Design review of a minibinder against a bacterial GIY-YIG domain-containing protein

The target is a bacterial GIY-YIG domain-containing protein, possibly a single domain of it.

Target sequence: MYWIHRIGTFFNDEPGNYILAKEVEAGSWEAVYIGHTASLQKQLVDPEKEACAKQNGATHVHVHSTPTGESRRAAEQIDLVAKWRPVCNE

Starting binder sequence: NKMNFKSKSATFTVKDKDTGEDVEATVTAMRDVDGDESDSFEVETDNKKVYAAAKRQGEALIKELEAQ

Here is the predicted structure of the unmutated complex.
Amino acid sequence: MYWIHRIGTFFNDEPGNYILAKEVEAGSWEAVYIGHTASLQKQLVDPEKEACAKQNGATHVHVHSTPTGESRRAAEQIDLVAKWRPVCNE
Amino acid sequence: NKMNFKSKSATFTVKDKDTGEDVEATVTAMRDVDGDESDSFEVETDNKKVYAAAKRQGEALIKELEAQ
């Protein structure tokens, strides 16, 4: 289960996976960047990827709290990147 | 590829137990139209105290979406 927030709004400080996205139509989202982090409250860990996401119109973050460990978060990121092919993940 | 959802919203009120004030919030539950991806809840608030109620309301909305 994911939570959807505007970028820069309040989050619980939990480890997890995130999708930076733009809403292209009501209920239709384009994934712009996909990552994982030890702290969802900080949201982004790479200024270069943040800049790419902003340039490509990301407005919201879809977050999944994933406390079970780094290797599971990394595997989830790989699966999501393969599925959605976000422009900023290359 | 795009993430396409069908959705329903509910407005609800939560009492902030630290201030005694009522906080009104809206949750939008979203379900992947193809059924392949996880459900999502959108909340347009900075107040973390609404999340427990938002989750409860969102789960009820998901059951309504499942009936469609």

All structures and binding effects described here are computed, not measured, and may be mistaken.

Step 1, K2H+D18K, is expected to enhance affinity over the starting binder. In the binder's N-terminal loop, K2 rests against target V24. H2 keeps that contact and also reaches target E30, a plausible partner for a polar ring. Binder position 18, in another loop, has no lasting contact with the target as either residue. The histidine offers the more visible explanation, but the two changes are not tested apart. Both enter the parent sequence, the best design so far, on which each new step is built and against which it is judged.

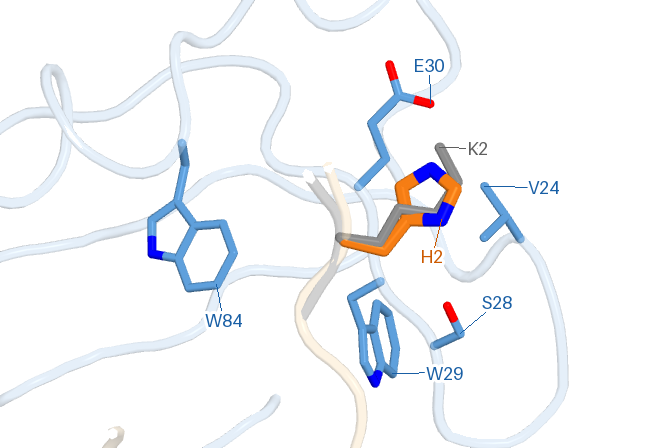
K2H near target V24, S28, W29, E30 and W84, with the old side chain in gray, the new one in orange and target residues in blue. Each close-up shows one of several predicted models, with close polar atoms joined by dashes; the discussion ignores those that don't recur across predictions.

Step 2, E37L+F41M, makes predicted binding much weaker. Binder loop residue E37 forms a salt bridge with target K83 and touches target W84. Leucine keeps only the W84 contact, although binder D36 takes over the bridge. In the binder's third strand, M41 retains the contacts of F41 with target M1 and W3 and its backbone hydrogen bonds to target Y2 and I4. A flexible methionine may cover that tryptophan less well than an aromatic ring, but either change could be responsible, and neither is kept.

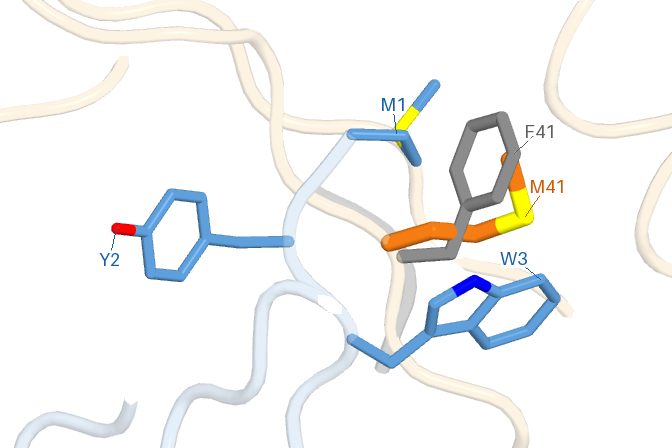
F41M beside target M1, Y2 and W3.

Step 3, E44D, gives stronger predicted binding and joins the parent sequence. The change shortens an acidic side chain in the loop after the binder's third strand. Neither residue engages the target consistently, so the contacts do not explain the gain.

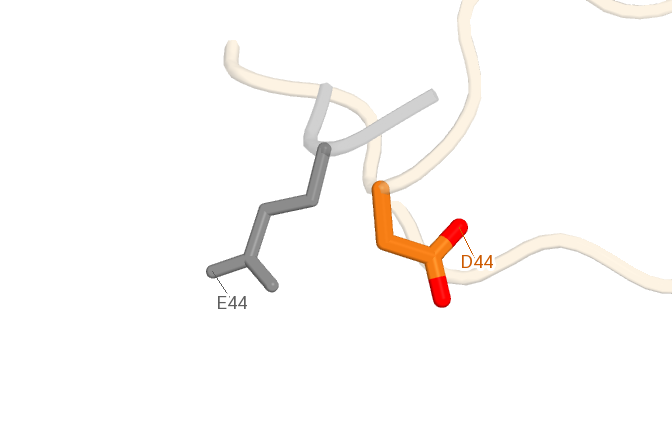
E44D, with no target residue near enough to be drawn.

Step 4, M3Q+M30F, is expected to reduce affinity sharply. M3, in the binder's first strand, nestles among target I19, W29, A31 and W84 and pairs its backbone with W29. M30, in the second strand, lies against target I4. The variant cannot be placed reliably on the target, so its contacts are unknown. A polar amide probably suits the hydrophobic patch poorly, and a rigid phenyl ring may also crowd target I4. The parent sequence stays as it is.

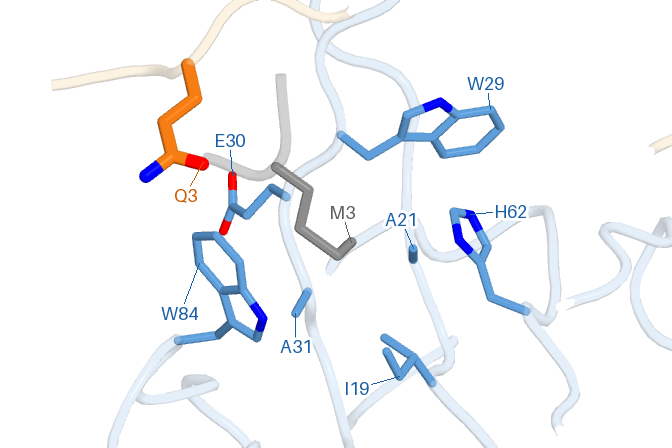
M3Q overlaid on the earlier design's pose, among target I19, A21, W29, E30, A31, H62 and W84.

With step 5, S38L, predicted binding is much weaker, and the variant is set aside. Binder loop residue S38 touches target Y2, and leucine adds target I19. Elsewhere the binder's N-terminus rearranges: N1 gives up target K83 and W84 for E30 and A31, H2 leaves target V24, and F5 picks up target H62. The leucine itself finds a reasonable nonpolar partner, so the cost may lie in the rearrangement that accompanies it in this particular sequence.

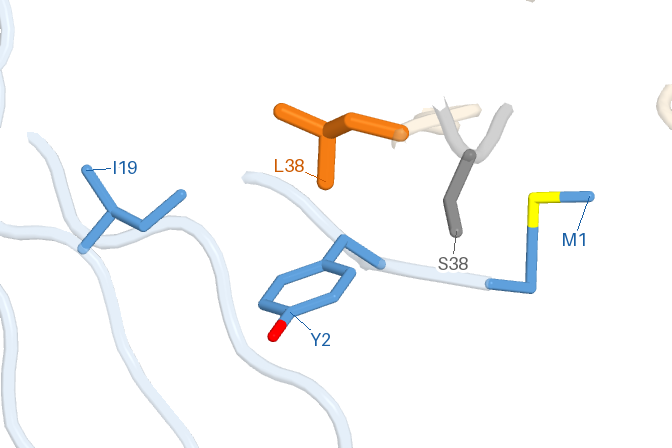
S38L with target M1, Y2 and I19.

Step 6, F5I+E42G, also weakens predicted binding greatly and is dropped. In the parent sequence, first-strand F5 lies against target W29 and makes a backbone hydrogen bond to target G27, while third-strand E42 touches target I4. No dependable binding mode emerges for the variant. Isoleucine removes an aromatic partner for the tryptophan, and glycine removes a side chain while tending to destabilize a strand. Either could account for the loss.

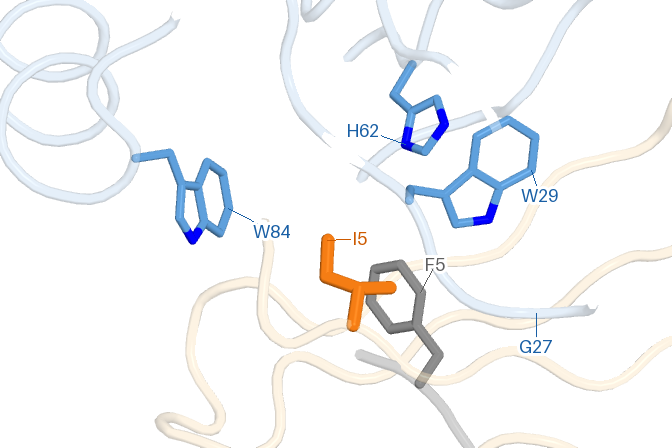
F5I near target G27, W29, H62 and W84.

Step 7 introduces N4L+Y51H, and a large drop in affinity is expected. Binder N4, in the first strand, hydrogen bonds to target S28, and Y51, on the binder's helix, leans on target H5. The variant's position on the target is uncertain. A leucine side chain cannot hydrogen bond to serine, and histidine offers a smaller, more polar ring than tyrosine, so both sites may suffer. The parent sequence retains N4 and Y51.

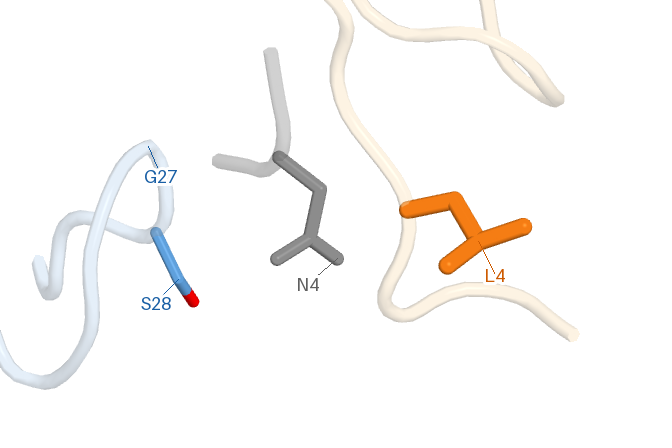
N4L superimposed on the earlier design's pose, next to target G27 and S28.

For step 8, F41Q+V43T, predicted binding is far weaker, and the pair is discarded. F41 and V43 project from the same face of the binder's third strand, and both meet target W3. The variant yields no trustworthy complex. Since both replacements are polar, a reasonable inference is that this tryptophan prefers a nonpolar cover, though the share of each change is unknown.

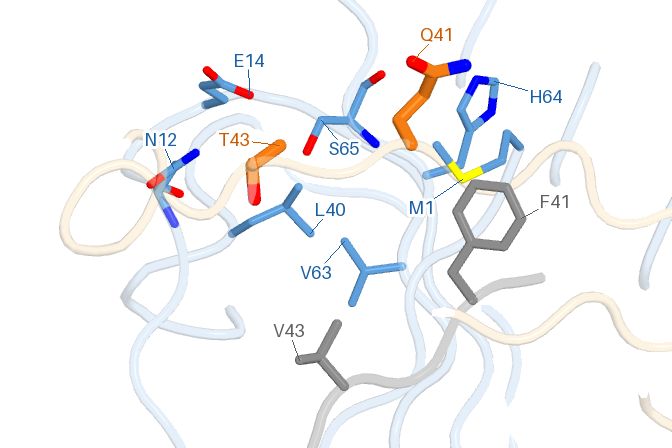
F41Q+V43T overlaid on the earlier design's pose, with target M1, N12, E14, L40, V63, H64 and S65.

Step 9, F5L+E37N, is expected to reduce affinity substantially and is not carried forward. Binder L5 preserves the backbone bond to target G27 and still touches target W29, but without an aromatic face. Binder N37 stays against target W84 while losing both the packing and the salt bridge that E37 makes with target K83. Poorer ring packing, the missing charge pair or both may be the cause.

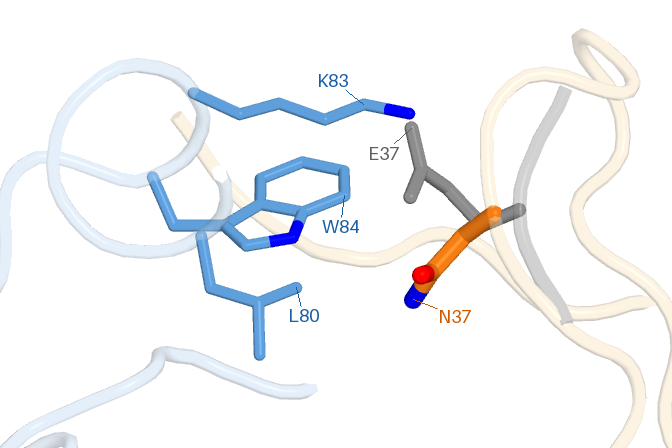
E37N beside target L80, K83 and W84.

Step 10, F41V, gives weaker predicted binding, so the parent sequence keeps F41. Valine still touches target M1 and W3 and maintains the backbone pairing with target Y2 and I4. Binder V43 gains a backbone bond to target I4 and a contact with target H5, and binder Y51 reaches target F10. Meanwhile binder N1 loses its hydrogen bond to target K83, and binder H2 leaves target V24 and E30. This single change suggests that hydrophobic character alone is not enough at position 41, and that the larger ring helps seat the binder as a whole.

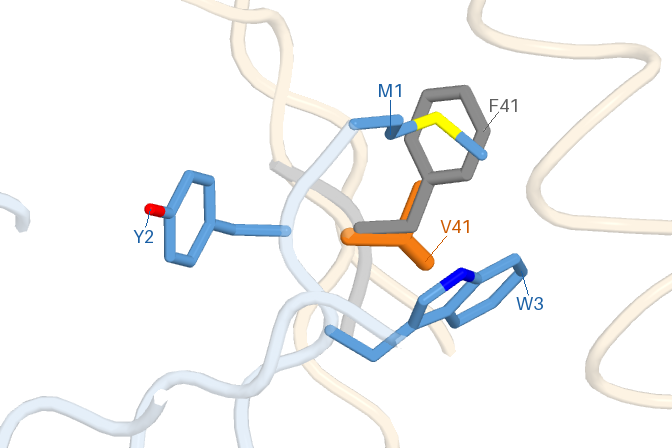
F41V against target M1, Y2 and W3.

In step 11, M3G+E42L, predicted binding is much weaker, and neither change is adopted. The variant has no well-defined placement. Glycine at binder position 3 removes the entire side chain that fills the patch formed by target I19, W29, A31 and W84. That seems more damaging than putting leucine at binder position 42 beside target I4, but the pair cannot establish it.

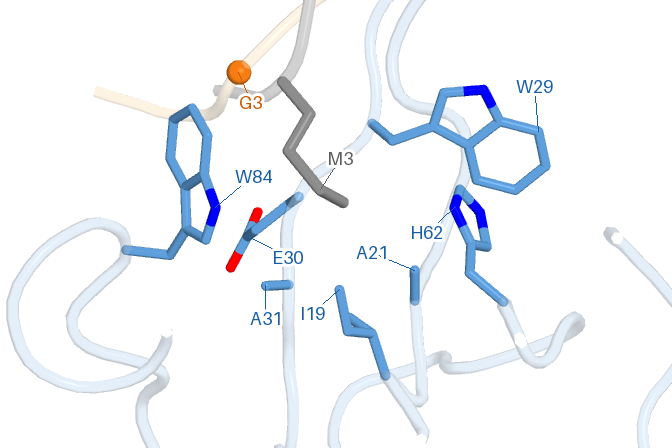
M3G set on the earlier design's pose, among target I19, A21, W29, E30, A31, H62 and W84.

Step 12, M3V+N4F, is likewise expected to reduce affinity greatly, leaving the parent sequence unchanged. The modelled complex is too uncertain to show new contacts. Valine is hydrophobic but short and branched, and may not reach as far into the patch around target W29 as methionine does. Phenylalanine cannot reproduce the side-chain hydrogen bonding available to binder N4 beside target S28.

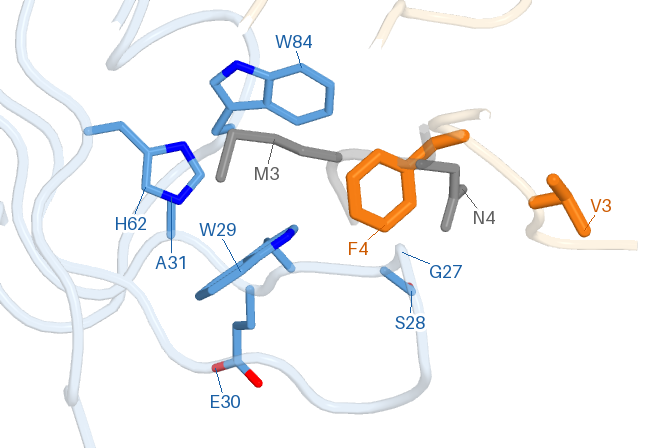
M3V+N4F overlaid on the earlier design's pose, with target G27, S28, W29, E30, A31, H62 and W84.

Step 13, F5H+Y51N, leads to far weaker predicted binding and is rejected. The binder rings that meet target W29 and target H5 both give way to smaller, more polar groups, and the variant finds no reliable position. Reduced packing at either site is a plausible cause. Histidine is aromatic, but that does not suffice in this combination.

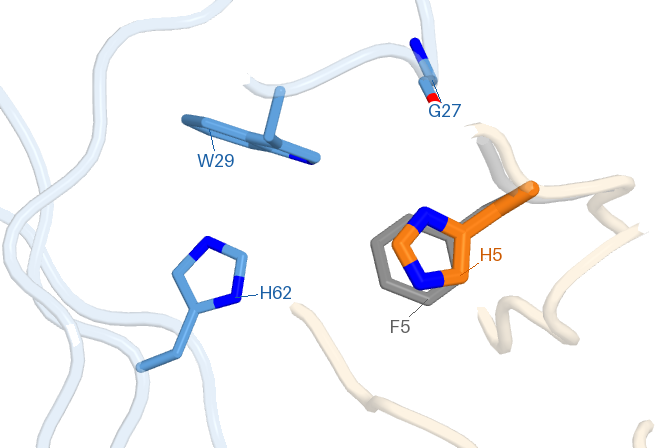
F5H near target G27, W29 and H62.

Step 14, M30L+I62L, is expected to enhance affinity, and both changes enter the parent sequence. Binder L30 rests on target I4 just as methionine does. On the binder's helix, I62 has no persistent target contact, whereas L62 just grazes target M1. Binder V43 also gains a backbone hydrogen bond to target I4. These conservative changes may help the third strand settle against the target, although the same bond appears with F41V and so is no guarantee of improvement. Neither leucine can be credited alone.

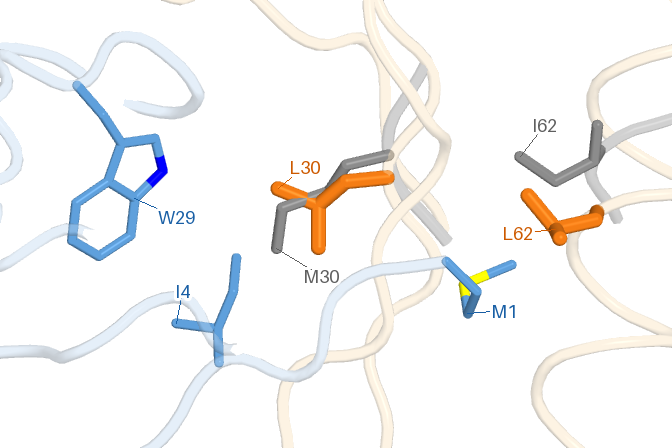
M30L+I62L with target M1, I4 and W29.

With step 15, D39L+V43I, predicted binding becomes much weaker, and the parent sequence stands. Binder D39, in the loop leading into the third strand, touches target M1 and pairs its backbone with target Y2. Binder V43 contacts target W3 and H5 and pairs with target I4. The variant cannot be positioned with confidence. Aspartate may support the loop shape that begins this pairing, or the extra carbon of isoleucine may crowd a close fit.

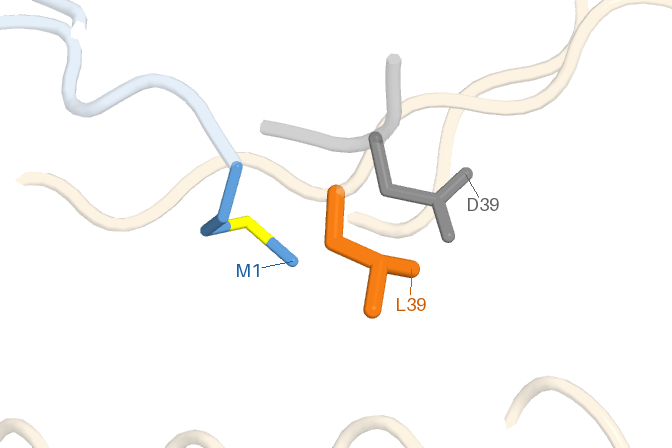
D39L superimposed on the earlier design's pose, beside target M1.

Step 16, F5Y+S38L, makes predicted binding stronger, and both changes are kept. Binder Y5 preserves the backbone bond to target G27 and the aromatic contact with target W29. Binder L38 touches target Y2 and W84, rather than Y2 and I19 as in step 5. Binder E37 releases target K83 and W84, and binder D36 takes up both the salt bridge and the tryptophan contact, while the N-terminal contacts survive. The effect of S38L therefore appears to depend on context. Tyrosine may be what makes the difference, but the parent sequence has also acquired M30L+I62L since step 5, and F5Y is never tested alone.

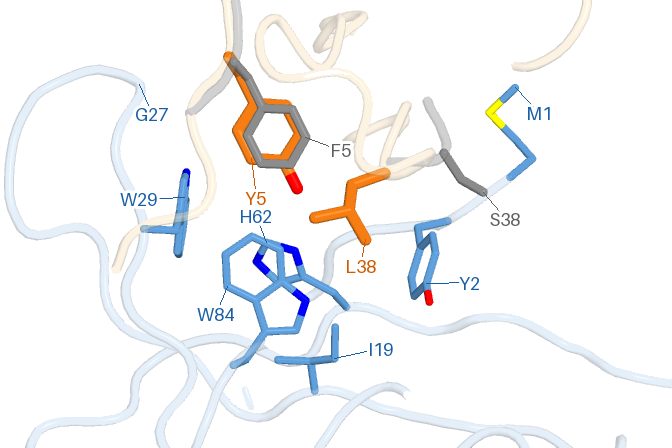
F5Y+S38L among target M1, Y2, I19, G27, W29, H62 and W84.

The best design overall comes from step 16 and carries K2H+F5Y+D18K+M30L+S38L+E44D+I62L. Its predicted binding is much stronger than that of the starting binder, and its interface is modelled with confidence.

Final binder sequence: NHMNYKSKSATFTVKDKKTGEDVEATVTALRDVDGDELDSFEVDTDNKKVYAAAKRQGEALLKELEAQ

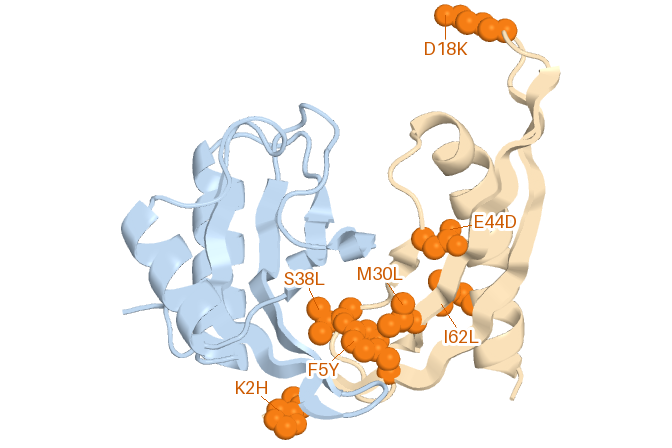
The whole final complex, with the target in pale blue, the binder in pale orange and the side chains that differ from the start as orange spheres.

The predictions favor a binder that pairs its backbone with two stretches of the target and covers the neighboring tryptophans. Along target G27 to W29, they favor a long, nonpolar M3 reaching target I19, W29, A31 and W84, a hydrogen-bonding N4 facing target S28, and phenylalanine or tyrosine at binder position 5. Along target M1 to H5, they favor backbone pairing through binder D39 and F41, with the large ring of F41 and the compact V43 over target W3. Binder L30 adds a nonpolar contact with target I4, and binder Y51 lays a ring against target W3 and H5. Near target K83 and W84, the preferred designs offer an acidic loop with both D36 and E37 present, either of which can form the salt bridge.

The predictions argue against shrinking the hydrophobic anchors at binder positions 3, 5, 41 and 51, swapping them for small polar residues, or replacing binder N4, E37 or D39 with hydrophobic ones. Most of that evidence comes from paired changes, and among these positions only 41 is tested alone. The favored designs keep the character of the anchors and differ mainly by conservative changes or changes in loops, where a residue such as binder L38 needs to be judged together with the rest of the sequence.